Nanobody design against an Aeromonas adhesion domain protein

Target, the Aeromonas adhesion domain protein: MKKNILALTALMVLSATAHAELKDSENTLHINGKVVLDGCAFEDGTIEGKVLNLELGEVSLASVKKAPTDIFATIGGDSSTALVCPPGIASVKMAFTPAADSYKGDVLLNIKESAEGGAAGVGFKVKAALGADLTGVDWIDFSNPEIKQVSVSENGKVDMIFGANYALSDELSNSKPGDVEANLPFVLSYM

Starting nanobody (both chains are numbered sequentially): QVQLVESGGGLVQPGGSLRLSCAASGFTFSGLYMNWYRQVPGQGLEWVTSIRTDGYPNYADSVKGRFTVSRDNPKSTVSLQMNSLKPEDTGVYYCMARPVTGVGLPHWGQGTQVTVSS

Predicted complex (target, then binder):
Amino acid sequence: MKKNILALTALMVLSATAHAELKDSENTLHINGKVVLDGCAFEDGTIEGKVLNLELGEVSLASVKKAPTDIFATIGGDSSTALVCPPGIASVKMAFTPAADSYKGDVLLNIKESAEGGAAGVGFKVKAALGADLTGVDWIDFSNPEIKQVSVSENGKVDMIFGANYALSDELSNSKPGDVEANLPFVLSYM
Amino acid sequence: QVQLVESGGGLVQPGGSLRLSCAASGFTFSGLYMNWYRQVPGQGLEWVTSIRTDGYPNYADSVKGRFTVSRDNPKSTVSLQMNSLKPEDTGVYYCMARPVTGVGLPHWGQGTQVTVSS
Repeated sequence: MKKNILALTALMVLSATAHAELKDSENTLHINGKVVLDGCAFEDGTIEGKVLNLELGEVSLASVKKAPTDIFATIGGDSSTALVCPPGIASVKMAFTPAADSYKGDVLLNIKESAEGGAAGVGFKVKAALGADLTGVDWIDFSNPEIKQVSVSENGKVDMIFGANYALSDELSNSKPGDVEANLPFVLSYM
Repeated sequence: QVQLVESGGGLVQPGGSLRLSCAASGFTFSGLYMNWYRQVPGQGLEWVTSIRTDGYPNYADSVKGRFTVSRDNPKSTVSLQMNSLKPEDTGVYYCMARPVTGVGLPHWGQGTQVTVSS
């Protein structure tokens, strides 16, 4: 919470002629505030509110029922998911903050399930890497997501890469094909 | 058909240098996020370095300052200059390509052996 005091400079008016015995009124305007550093920005200049779009292709429901062992689609490895950090930032943390009703374990739930044409019983598993690649990284457990952290290089750049695959969020008998979409909020913190 | 072929591995003494190369074919190389991994005996795959489509690199802490990755997009190659090599750098080094966006499994090379020993 920040209180900014907007203030006007008090002007002392000197009465040099008609009011020689009148005392000047001396007053003070107190001005205070706080200037803070911005954190890192995406290479396009976005500081917050960035939306990264990870598009998956079509897959058969039969393929989804086989538990995913590999990443199906990725985003990252170019400037679209990269951060530029000002001098003085030593590290970046990434924390996932999914809404409590948006996941079941390590599966993000389909926000289109109730919409016309929406899939039922299907969602996504997600992997993320900060300053590294995704091979060997575990699927995010959304009930207790791991915080990622990396030191900022001398060049001030930090790369992110995300990978996803389809996954069942319910028993197969309750599943139907259709559109699948999910949102995964995350917070970047700087030290 | 997409292929990655590593070369330049060999036997070197501690403190020595090697330069690995990875040649790619059958792909639009400028759209690939390129990686080096290594298989150290008795351990799983270890990420070593990555290089963005525009040439910006990332390194694992264990190799930072000693290894330099580079790419030549017109020639469809990635190189890994390894300096000040240590016995713990011994392993099979794999080149791996990942599309920047889109669907698909990553592509792996067959690997090249690096041995650092007296």

All structures and binding changes described here were computational predictions, not experimental observations.

The first trial introduced R98H+G102H into the binder's CDR3. R98 had formed a salt bridge with target D133, hydrogen-bonded to T135 and packed on T74, while G102 had made a backbone hydrogen bond with T74. With these substitutions, binding was predicted to weaken greatly, and the starting design remained the baseline. The variant could not be placed reliably on the target. Histidine, shorter than arginine and mostly uncharged, may have failed to pair with D133, though either change could have been responsible.

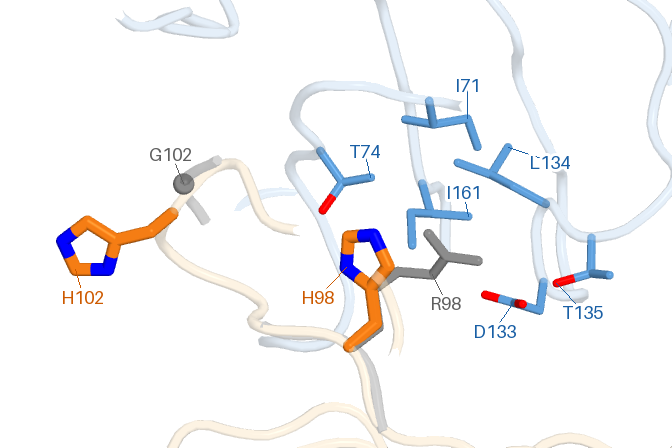
R98H+G102H overlaid on the baseline pose near target T74, D133 and T135, with old side chains gray, new ones orange and target residues blue. Only one of the repeated predictions is pictured each time, with dashes for its possible hydrogen bonds; the text goes by what most predictions agree on, which may be fewer bonds.

Next came Y56H+L105G. In CDR2, Y56 had packed on target N155 and K157 and hydrogen-bonded to S153 and the K157 backbone, while L105 in CDR3 had only grazed target D70 and I71. Following these substitutions, predicted binding was essentially unaltered, and the baseline was kept. H56 still lay against K157 and hydrogen-bonded to N155, and G105 made no lasting contact. A smaller polar ring apparently sufficed at 56.

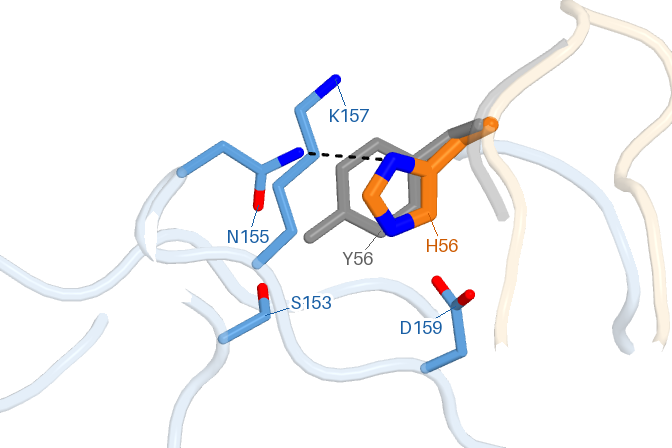
Y56H beside target S153, N155 and K157.

R52S+V100T changed both CDR2 and CDR3. R52 had formed salt bridges with target E43 and D159 and packed along G77 to S79, but also sat near the positive K157. V100 had touched target D78 and made a backbone hydrogen bond with G76. Edited this way, the binder was expected to bind much more strongly, and it became the baseline. S52 only brushed G77 and D159, whereas T100 kept the backbone bond and packed along G76 to D78. Binder T53 also gained contact with D78, and Y33 bonded to the target A132 backbone. Removing a bulky cation near K157 may have let the loops settle closer, and threonine may have suited the polar loop better than valine, but the two effects were not separated.

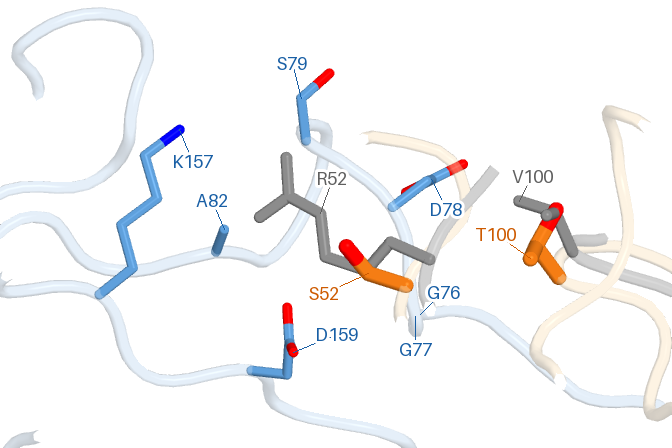
R52S+V100T with target G76 to S79, K157 and D159.

The following trial combined N35S+D54E+T100N+G102S. N35 in CDR1 had packed on target D133, D54 in CDR2 had lain near the like-charged E43, and T100 and G102 had made backbone bonds with target G76 and T74. The variant's predicted affinity came out far behind the baseline's, and it was dropped. No dependable binding arrangement emerged. Disturbed backbone pairing in CDR3 was a possible cause, although no single substitution could be blamed.

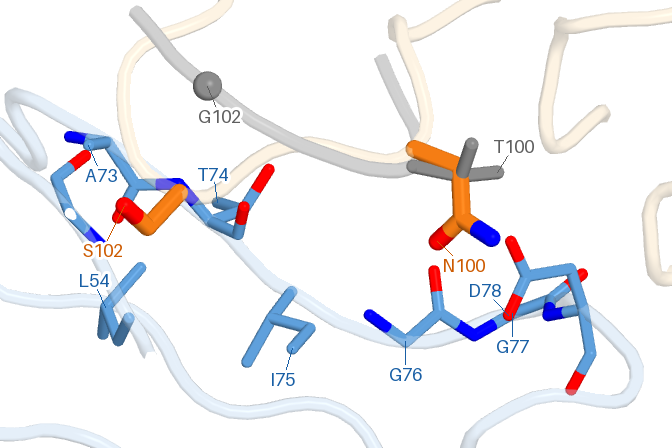
T100N+G102S overlaid on the baseline pose beside target T74 to D78.

In R98I+T101R, both changes lay in CDR3. R98 had paired with target D133, packed on L134 and hydrogen-bonded to T135, while T101 had made only glancing contact with target T74 and I75. The substitutions sharply reduced predicted affinity and were not kept. The modelled complex was too uncertain to assign contacts. Isoleucine offers neither charge nor side-chain hydrogen bonds, so it probably left D133 and T135 poorly satisfied.

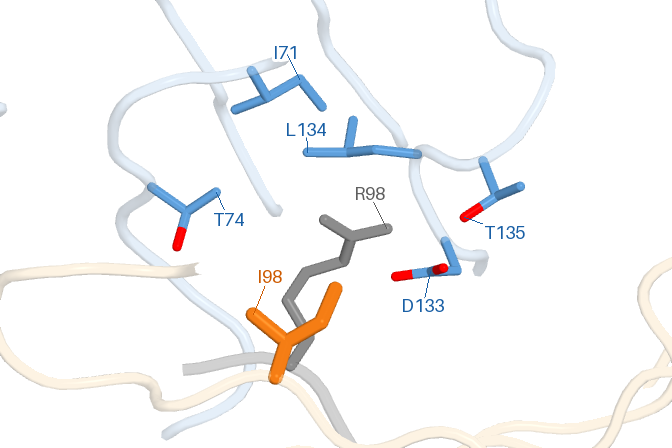
R98I overlaid on the baseline pose near target D133, L134 and T135.

P99G+G102E replaced CDR3 residues whose backbones had both hydrogen-bonded to target T74. Versus the baseline, this variant was predicted to be by far the weaker binder, and it was set aside. It had no well-defined position on the target. Losing proline may have loosened the loop, while glutamate may have been hard to fit where glycine had approached the target strand.

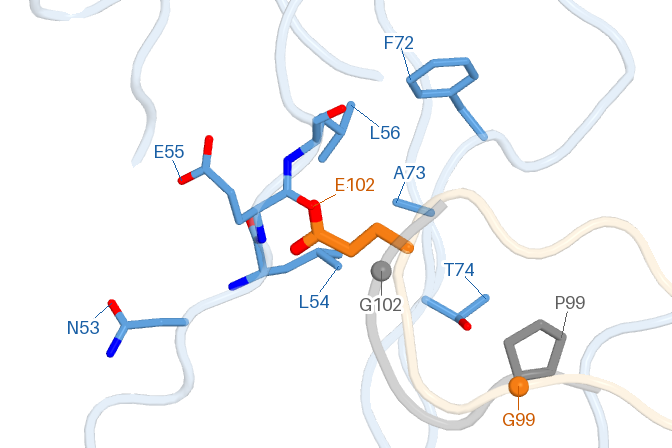
P99G+G102E overlaid on the baseline pose near target L56 and F72 to T74.

D54E+T101R paired two substitutions seen earlier in other combinations. D54 had been near target E43, and T101 had lightly touched T74 and I75. With both introduced, binding was predicted to stay about the same, so the baseline stood. E54 packed on target S79, and R101 skimmed T74 and D78. Binder Y33 gained packing on target A132, while V103 lost it on F72. Both substituted positions seemed to have room for longer side chains, which pointed to R98I as the likelier problem in R98I+T101R.

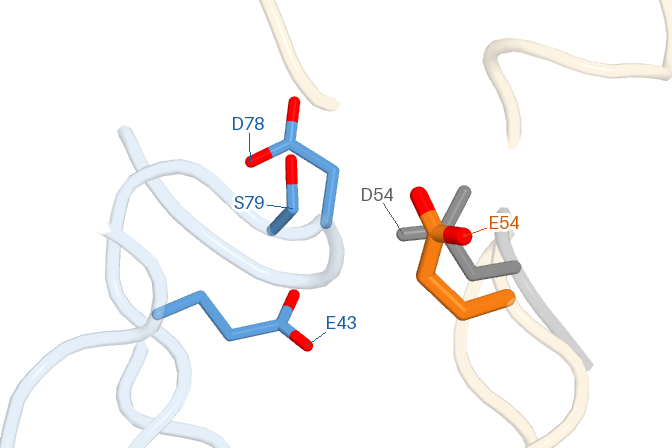
D54E near target E43, D78 and S79.

Another trial tested N58T+R98N+T101S+G102I. N58 in CDR2 had packed on target G131 and hydrogen-bonded to D159. R98 had engaged target D133 to T135, T101 had brushed T74 and I75, and G102 had paired with the T74 backbone. After these changes, predicted binding was greatly reduced, and the baseline was retained. The model found no convincing complex. Losing the charge at 98 and adding a branched side chain at 102 were both plausible causes.

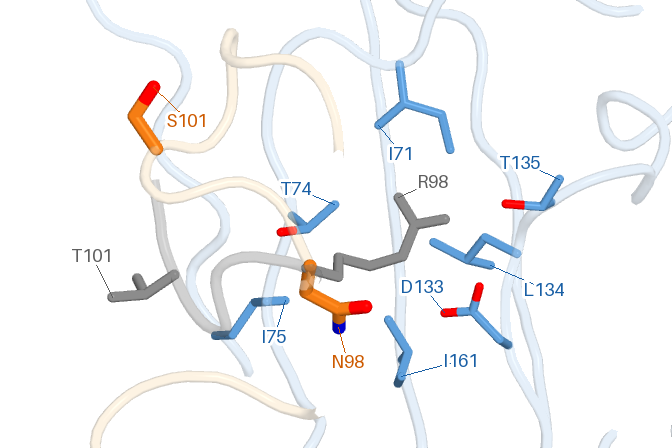
R98N+T101S overlaid on the baseline pose near target T74, I75 and D133 to T135.

D54E+R98M again altered the aspartate near target E43, together with the arginine that had held target D133 and T135. So edited, the binder was expected to bind much less strongly, and it was not adopted. Its placement on the target was unresolved. Since D54E had been tolerated alongside T101R, R98M was the likely cause. Methionine is long and flexible but neutral, suggesting that position 98 needed arginine's charge and hydrogen bonding as well as its reach.

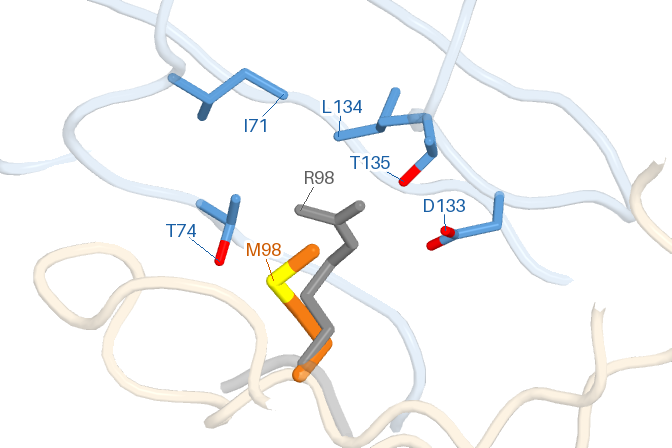
R98M overlaid on the baseline pose near target D133, L134 and T135.

Y33L+Y56L exchanged two tyrosines for leucine. Y33 in CDR1 had packed on target G77, D133 and I161 and bonded to the A132 backbone, while Y56 had rested on target N155 and K157. In predicted affinity the variant fell far behind the baseline and was discarded. No trustworthy contacts could be read from it. Leucine lacks both the flat ring and the hydroxyl, and either site may have depended on such features.

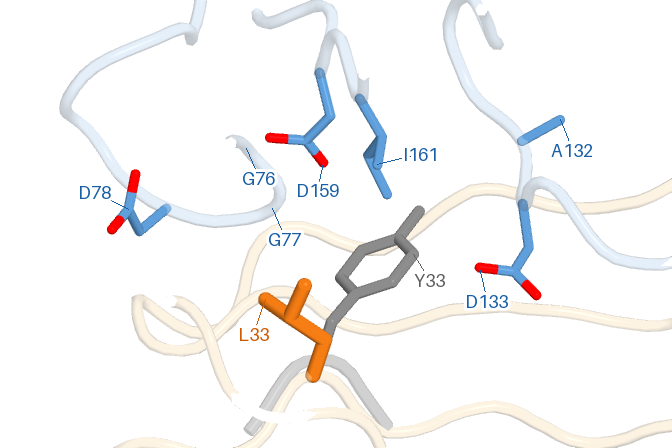
Y33L overlaid on the baseline pose near target G77, A132, D133 and I161.

N58T+G102H changed the asparagine that had contacted target G131 and D159 and the glycine paired with target T74. The pair greatly lowered predicted affinity, leaving the baseline in place. The binding geometry was again uncertain, this time with R98 intact. Every replacement of G102 so far had ended this way, suggesting little room for a side chain, although it was never changed alone and the shorter T58 may also have missed D159.

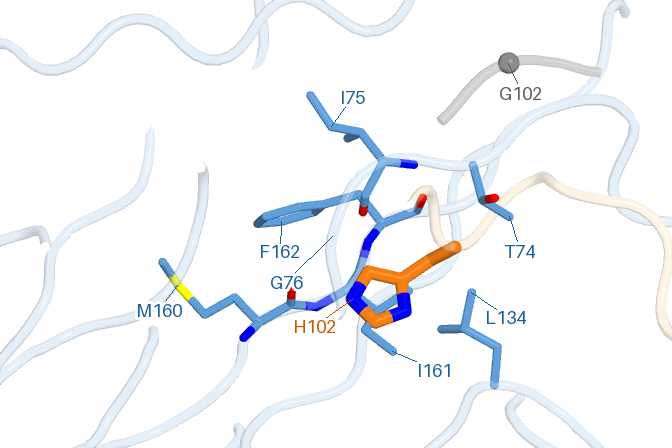
G102H overlaid on the baseline pose near target T74, I75 and G76.

The next variant carried N58Y+T101Q+V103I+G104Y. N58 had contacted target G131 and D159. In CDR3, T101 had grazed target T74 and I75, V103 had packed on F72, and G104 had offered only a backbone bond to F72. Versus the baseline, this was predicted to be a far stronger binder, and all four substitutions were carried forward.

Y104 kept the backbone bond, packed on target I71, A73, T74 and L134, and hydrogen-bonded to D133 and T135. Y58 lay against target G131, V158 and D159, bonding to both the side chain and backbone of D159. Q101 packed on target I75 and bonded to S80, while I103 made only faint contact. Binder Y33 and S50 gained bonds to the target G131 backbone and M96 met D133, although the Y33 bond to A132, the Y37 bond to D133 and the T53 packing on D78 were lost. The new tyrosines probably contributed by covering unused surface while satisfying polar groups, but neither was tested alone.

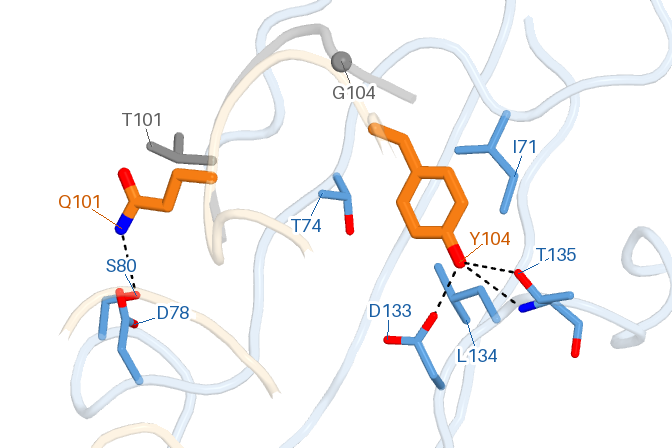
T101Q+G104Y with target I71, T74, S80 and D133 to T135.

S52R+Y58N+T100V+Y104G restored four starting residues. S52 had lightly touched target G77 and D159, and Y58 had covered G131, V158 and D159. T100 had lain along target G76 to D78, by now also hydrogen-bonding to D78, and Y104 had linked the I71 to T74 strand with D133 to T135. With these reversions, binding was predicted to weaken greatly, and they were rejected. R52 regained its salt bridges and its closeness to K157, N58 lost the contact with V158, V100 lost the D78 hydrogen bond, and G104 kept only its backbone bond. Q101 and I103 remained, so they were apparently not enough to sustain the predicted gains.

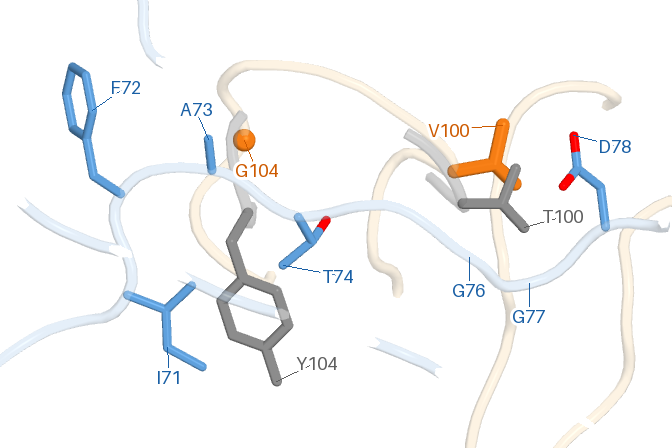
T100V+Y104G beside target I71 to T74 and G76 to D78.

T100N+Y104I replaced the threonine on target G76 to D78 and the tyrosine spanning target I71 and T135. Following this change, predicted binding was much reduced, and the baseline held. The variant found no settled position. Isoleucine could not supply tyrosine's hydroxyl bonds, but glycine had lacked them too and still gave a defined complex. A poor fit of the branched side chain, or of N100, may therefore have contributed.

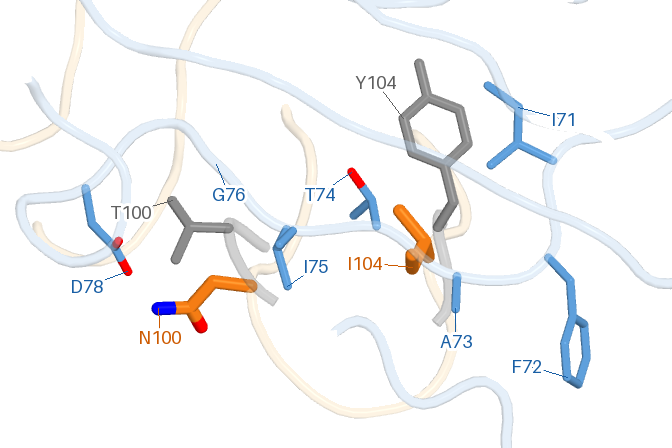
T100N+Y104I overlaid on the baseline pose near target I71 to T74, G76 and D78.

Y33W+S52T+Y56P+I103T touched all three CDRs. Y33 had contacted target G77, G131, D133 and I161, and Y56 had engaged target N155 and K157, while S52 and I103 had made only slight contacts. The edited binder was expected to bind far less strongly and was not kept. Its interface could not be modelled with confidence. Tryptophan may have crowded position 33, or proline may have distorted CDR2.

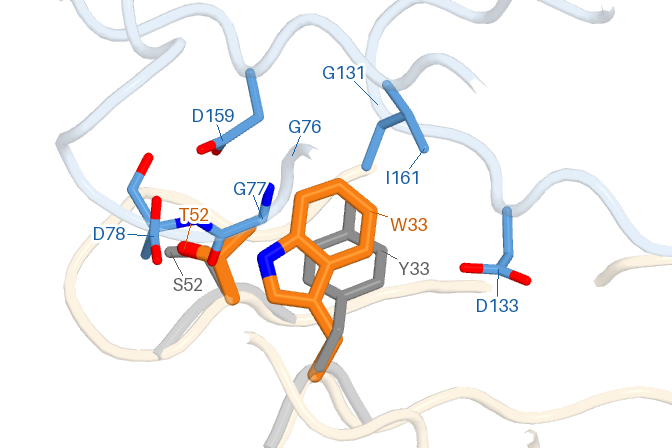
Y33W+S52T overlaid on the baseline pose near target G77, G131, D133, D159 and I161.

In Y58N+Q101D+I103K+Y104L, the outgoing Y58 had bound around target D159, Q101 had reached I75 and S80, I103 had brushed F72 and A73, and Y104 had spanned I71 to T135. Predicted affinity came out far behind the baseline's, and the variant was dropped. No reliable complex was obtained. Both added tyrosines were gone, and D101 may have been repelled by target D78, but the causes could not be separated.

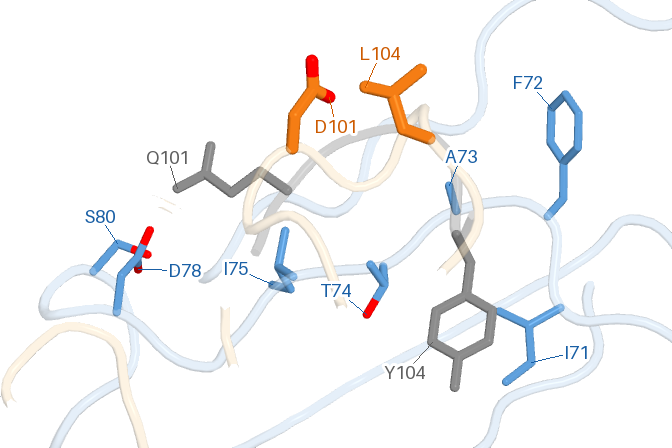
Q101D+Y104L overlaid on the baseline pose near target I71 to I75, D78 and S80.

The best design carried R52S+N58Y+V100T+T101Q+V103I+G104Y. It was predicted to bind far better than the starting nanobody, through a confidently modelled interface.

Final sequence: QVQLVESGGGLVQPGGSLRLSCAASGFTFSGLYMNWYRQVPGQGLEWVTSISTDGYPYYADSVKGRFTVSRDNPKSTVSLQMNSLKPEDTGVYYCMARPTQGIYLPHWGQGTQVTVSS

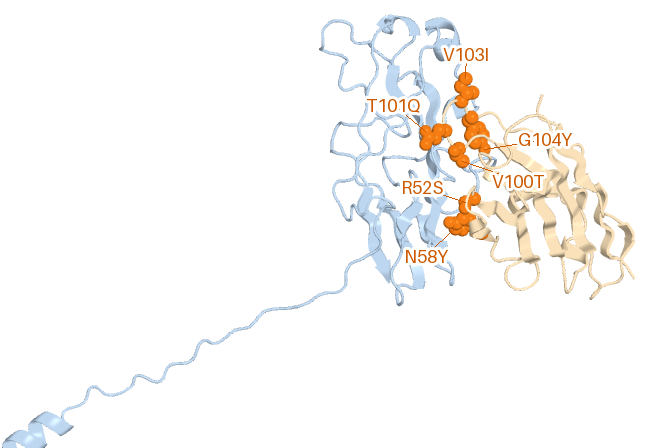
The final complex, with the target pale blue, the binder pale orange and side chains that differ from the start as orange spheres.

Overall, the predictions favored a CDR3 that paired its backbone with target F72, T74 and G76, using threonine at 100, glycine at 102 and tyrosine at 104. They favored arginine at 98 against target D133, an area also covered by binder Y33, N35, Y37 and M96, with W47 and W108 on neighboring A132 and T135. In CDR2, the preferred combination was a small serine at 52 and tyrosine at 58 against target D159, with tyrosine or histidine at 56 on K157. Binder positions 54, 101 and 105 tolerated some change, with glutamine at 101 reaching target S80.

The predictions argued against replacing R98, G102 or Y33, against asparagine at 100, and against aliphatic side chains at 104. Because every trial combined substitutions, these preferences were inferences, with the evidence clearest for R98.